Editing a minibinder against a Bacillota histidine kinase

The surface this binder covers is one face of a helix and the loops beside it, with a nonpolar middle and acidic side chains at either end. It belongs to a histidine kinase from Bacillota, and the sequence used may be a single domain of that protein.

Target: MARILIAEDEEVLRMLMVDTLEDEGHELDEAADGEEAINSIMENDYDLILLDHMMPLYTGLEVIEKIRKSPDKGMVKIMMVSAKSQQADKDLVLKSGADYFIAKPYSPAELVQRIEDILNEEN

Starting binder, 65 residues: MTRRERIEADIRKYQIQVTQLTGSIALVERRMREEPTEMRRRKLARSLAARAMVRGKIKVDRALL

The binder's first helix runs from target E10, past L13, L16 and the P105 loop, to D23 and E24. Its second helix meets target M15, D19, E22 and D23. All structures and outcomes here are computed predictions, and none has been confirmed by experiment. Edits always name binder residues, and each round builds on the current lead, initially the starting binder.

Round 1. S47Q lengthens a serine on the second helix that only grazes target M15 and L16. Bottom line on S47Q: greatly improved predicted binding, and a new lead. The glutamine rests against target L16 and hydrogen-bonds to D19, so its extra reach probably closes a gap that serine leaves open.

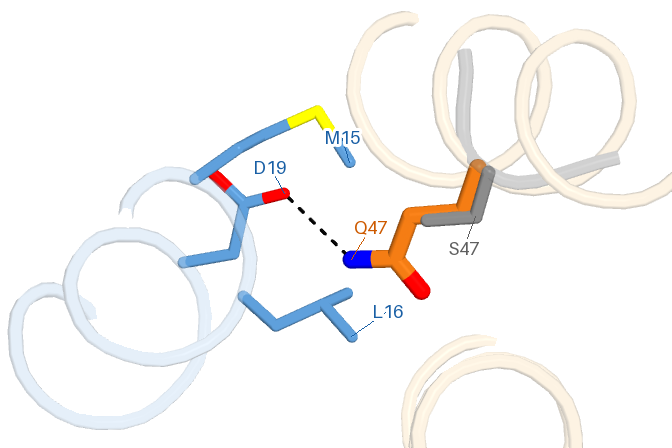
S47Q with the old side chain in gray, the new one in orange, and target M15, L16 and D19 in blue. These views use one predicted model apiece and draw its polar contacts as dashes; the discussion ignores those that don't recur across predictions.

Round 2. Q20V replaces a first-helix glutamine lying against target L13, P105 and Y106. The Q20V variant is predicted to bind the target about as well, so the lead stands. Valine keeps those contacts and adds target L16, while binder K13 loses its salt bridge to target E10. The gain and loss may cancel.

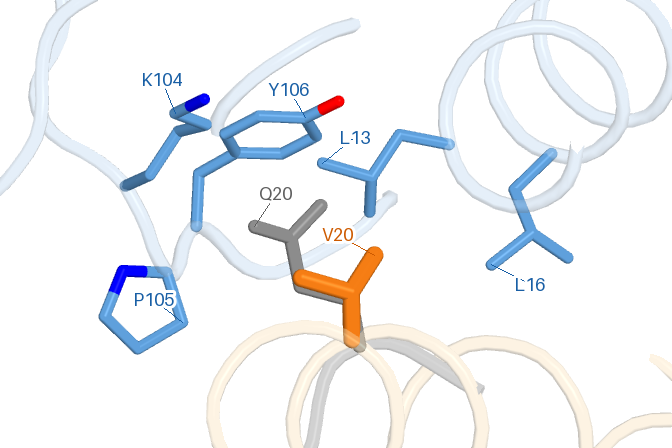
Q20V among target L13, L16, P105 and Y106.

Round 3. S24D puts an acid on the first helix, where serine brushes target L16, T20 and P108. S24D vs. the current lead: much weaker in the prediction, and dropped. Aspartate presses against L16 and P108 and hydrogen-bonds to T20, but burying a charge beside nonpolar groups likely costs more than that bond repays.

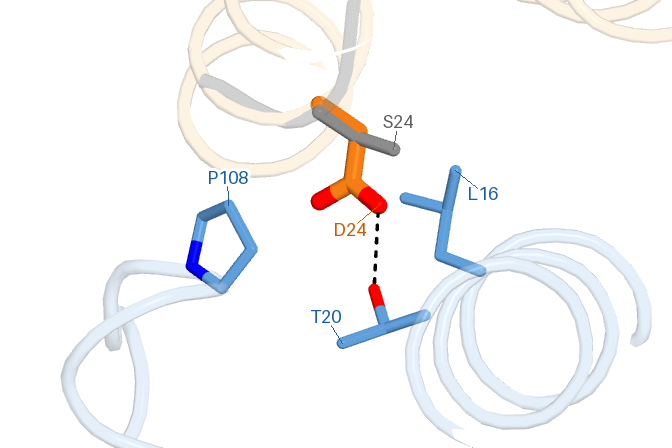
S24D beside target L16, T20 and P108.

Round 4. R31K changes the first-helix arginine that forms salt bridges with target D23 and E24. Bottom line on R31K: predicted binding essentially unaffected, and arginine stays. Lysine pairs with D23 alone, suggesting that the bridge to E24 adds little.

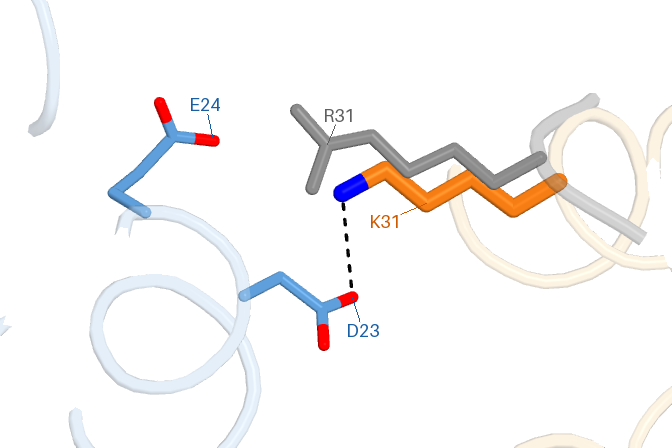
R31K with target D23 and E24.

Round 5. Q20M puts a flexible, nonpolar side chain where glutamine meets target L13, P105 and Y106. The Q20M variant is expected to bind about as well and is not kept. Methionine holds the same contacts and also reaches target K104, apparently to little effect.

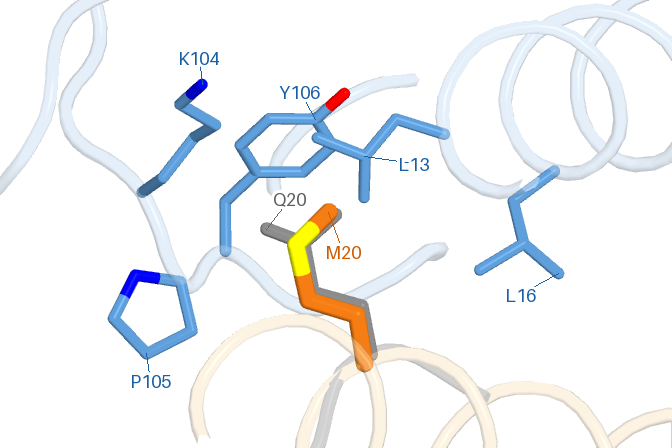
Q20M among target L13, K104, P105 and Y106.

Round 6. A50S adds a hydroxyl to a second-helix alanine that just reaches target M15. A50S vs. the current lead: equivalent as modelled, so alanine remains. Serine makes the same glancing contact, and its hydroxyl seems to find no partner on the target.

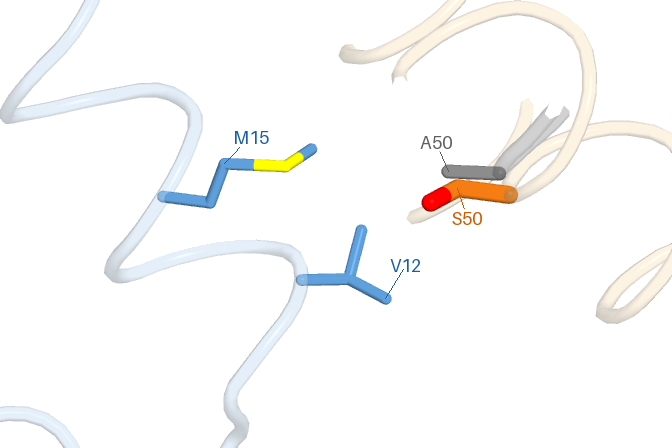
A50S near target V12 and M15.

Round 7. L21K swaps in lysine for the first-helix leucine seated against target V12 and L16. Bottom line on L21K: far poorer predicted binding, and the edit is discarded. The binder can no longer be placed reliably, so there are no new contacts to read. A charge facing this nonpolar patch is a plausible cause.

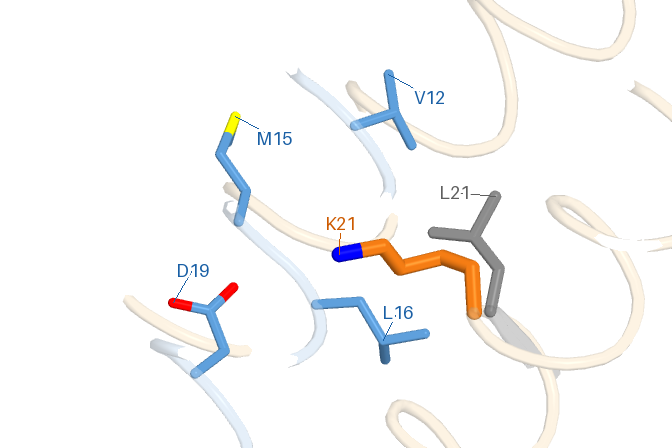
L21K with target V12, M15, L16 and D19.

Round 8. Q17R/K43Y edits both helices. Binder Q17 hydrogen-bonds to target E10 and touches V12 and L13. Binder K43 lies along target D19, hydrogen-bonds to its backbone and forms salt bridges with E22 and D23. The Q17R/K43Y variant is predicted to bind far worse and is set aside. No dependable binding arrangement emerges. Tyrosine cannot replace lysine's charge, and arginine may crowd its site, but the two effects cannot be separated.

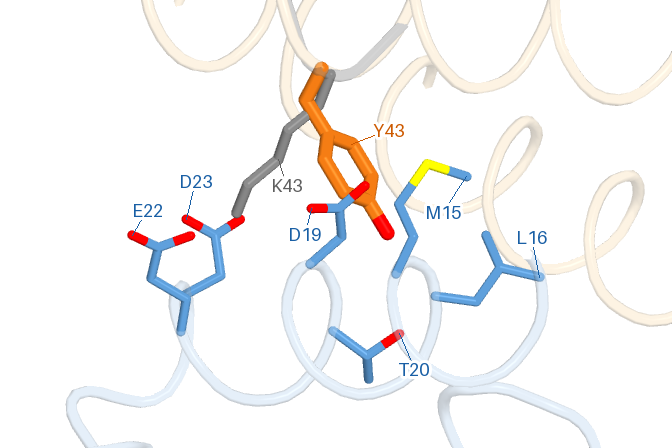
K43Y, laid onto the earlier design's pose, with target D19, E22 and D23.

Round 9. Q20M/Q47S replaces two glutamines, the first against target L13, P105 and Y106, the second touching L16 and bonded to D19. Q20M/Q47S vs. the current lead: weaker by prediction, so both glutamines stay. Methionine again adds target K104, while serine only skims M15, L16 and D19. Since Q20M alone is neutral, the loss most likely comes from shortening binder residue 47.

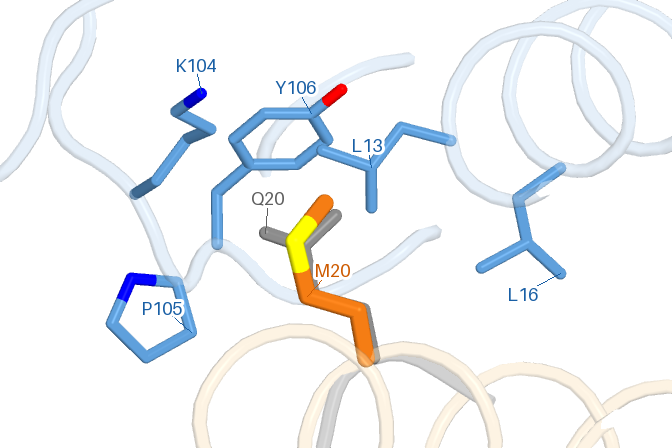
Q20M beside target L13, K104, P105 and Y106.

Round 10. K43Y/Q47K alters neighbours on the second helix, where K43 engages target D19, E22 and D23, and Q47 spans target L16 and D19. Bottom line on K43Y/Q47K: much poorer computed binding, and neither edit is kept. The binder's placement becomes uncertain. K43Y also appears in round 8, which makes it suspect, but it is never tested alone.

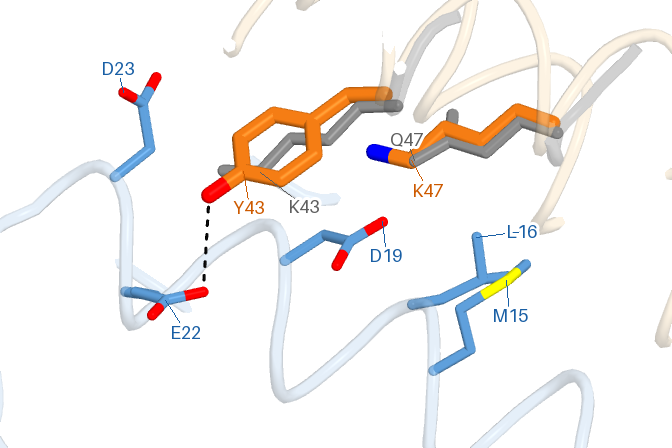
K43Y/Q47K with target L16, D19, E22 and D23.

Round 11. K13E/Q20M reverses the charge of a first-helix lysine paired with target E10, and again replaces the glutamine at target L13, P105 and Y106. The K13E/Q20M variant is predicted to bind about as well, leaving the lead unchanged. Glutamate makes no lasting target contact, methionine adds target K104, and binder Q17 leans on E10 instead of hydrogen-bonding to it. The polar bonds to E10 appear dispensable here.

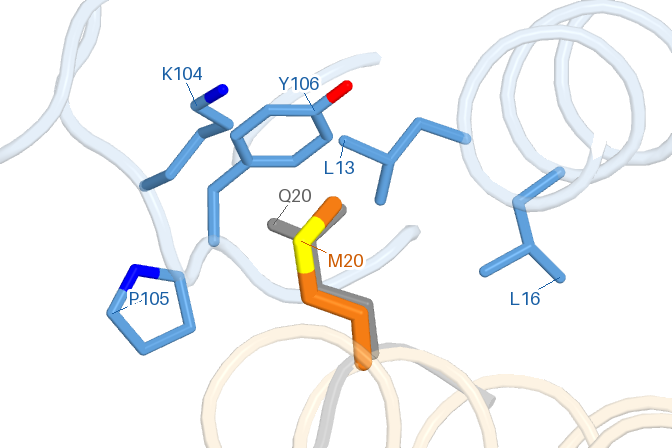
Q20M with target L13, L16, K104, P105 and Y106.

Round 12. K13I/Q47R changes the lysine bridged to target E10 and the glutamine that meets target L16 and D19. K13I/Q47R vs. the current lead: far weaker as modelled, and rejected. The complex is too uncertain to reveal contacts. Because binder position 13 tolerates glutamate, bulky arginine at 47 seems the likelier cause, though neither edit is isolated.

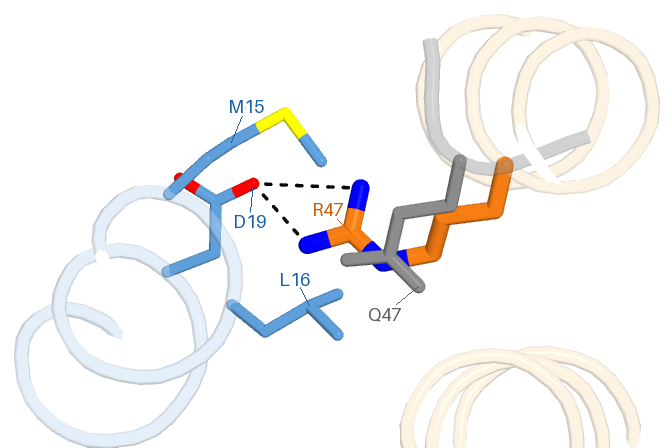
Q47R near target M15, L16 and D19.

Round 13. Q47I makes that same glutamine, against target L16 and bonded to D19, branched and nonpolar. Bottom line on Q47I: much poorer predicted binding, so glutamine stays. Isoleucine still touches L16 but cannot hydrogen-bond to D19, and binder Q20 loses contact with target L13. Nonpolar contact alone seems insufficient at this site.

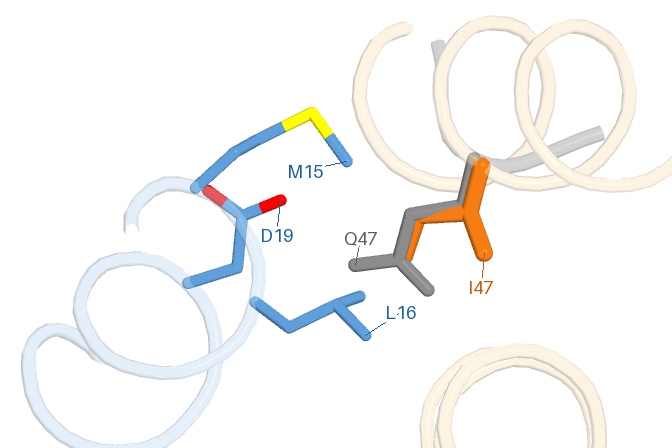
Q47I beside target M15, L16 and D19.

Round 14. R31T/R46K replaces two arginines. Binder R31 pairs with target D23 and E24, while R46, on the second helix, lies against target M15 and pairs with D19. The R31T/R46K variant is expected to bind about as well and is not carried forward. Lysine preserves both of R46's contacts, whereas threonine has no stable hold on the target. As in round 4, the bridges from position 31 look expendable.

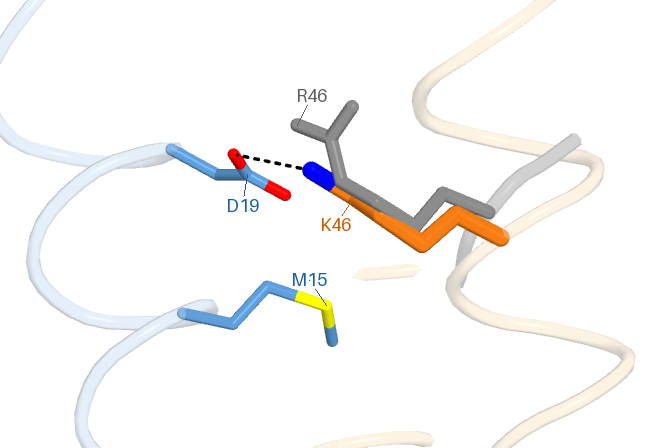
R46K with target M15 and D19.

Round 15. L21A trims the leucine facing target V12 and L16 to a methyl group. L21A vs. the current lead: stronger in the prediction, and it takes over as lead. Alanine keeps the L16 contact, and binder A50 now settles against target V12. A small, uncharged side chain may let the binder sit closer, whereas the lysine of round 7 is both long and charged.

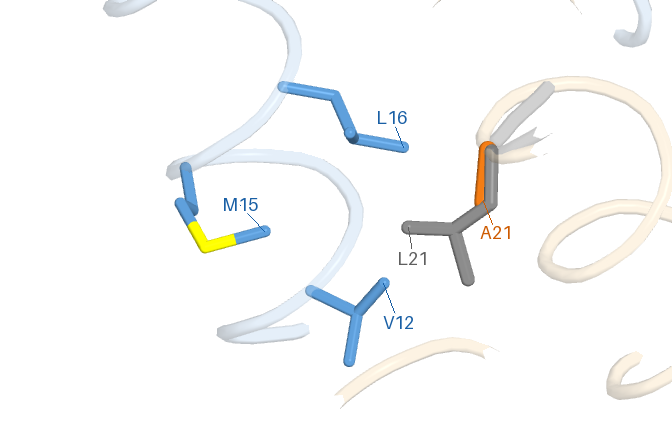
L21A among target V12, M15 and L16.

Round 16. Q20M returns, now alongside binder A21, where glutamine still touches target L13, P105 and Y106. Bottom line on Q20M: computed binding about the same, and no change of lead. Methionine gains target K104 as before, while binder Q17 slips off target V12. Reaching K104 again seems to bring no net benefit.

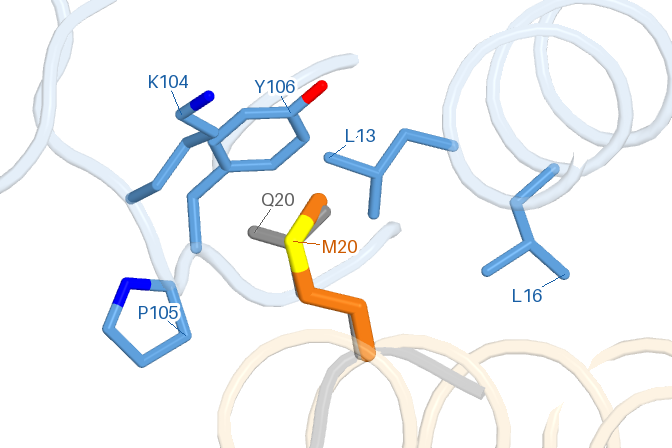
Q20M near target L13, K104, P105 and Y106.

Round 17. S24A removes the hydroxyl from the serine in light contact with target L16, T20 and P108. The S24A variant is predicted to bind about as well, and serine is retained. Alanine just brushes L16 and P108. Together with round 3, this suggests that being small and uncharged matters more here than hydrogen bonding.

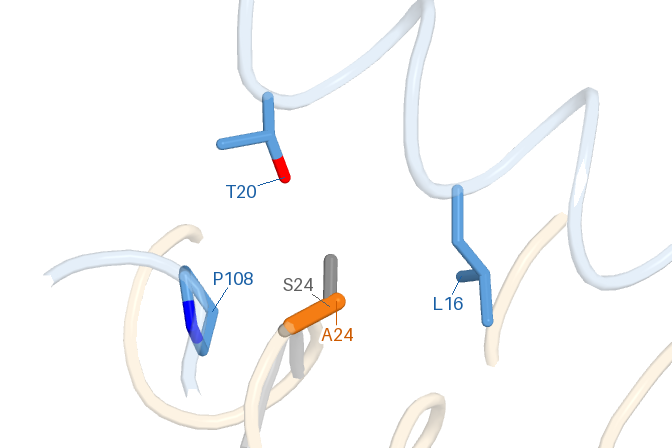
S24A with target L16, T20 and P108.

Round 18. K13R/Q20V edits the lysine paired with target E10 and the glutamine against target L13, P105 and Y106. K13R/Q20V vs. the current lead: stronger as modelled, and both edits are kept. Arginine retains the salt bridge and also lies against E10, while valine adds target L16. Q20V is neutral in round 2, but binder L21 is still present there, so the gain could come from arginine, from valine beside A21, or from both.

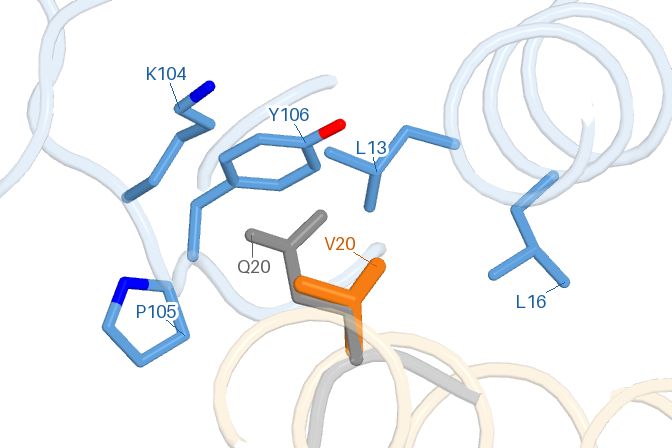
Q20V beside target L13, L16, P105 and Y106.

The best design overall carries K13R/Q20V/L21A/S47Q. It is predicted to bind far better than the starting binder, and its interface is modelled with confidence.

Final binder: MTRRERIEADIRRYQIQVTVATGSIALVERRMREEPTEMRRRKLARQLAARAMVRGKIKVDRALL

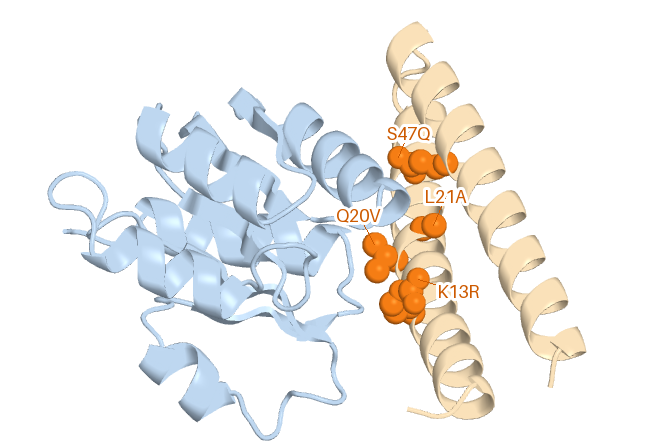
The final complex, with the target in pale blue, the binder in pale orange, and side chains that differ from the start as orange spheres.

The predictions favor a binder that covers the target's nonpolar middle with compact, uncharged side chains. That means alanine at binder position 21 against target L16, and serine or alanine at 24. Position 20, between target L13 and the P105 loop, accepts glutamine, methionine or valine, and the best design combines valine there with arginine at 13.

On the second helix, they favor glutamine at 47, which both touches target L16 and hydrogen-bonds to D19. Arginine or lysine at 46 can pair with that same acid. Binder Q17 and K43 are sensible to keep, although their separate contributions are untested, while positions 31 and 50 tolerate the changes tried. The predictions argue against lysine at 21, aspartate at 24, and giving up the glutamine at 47.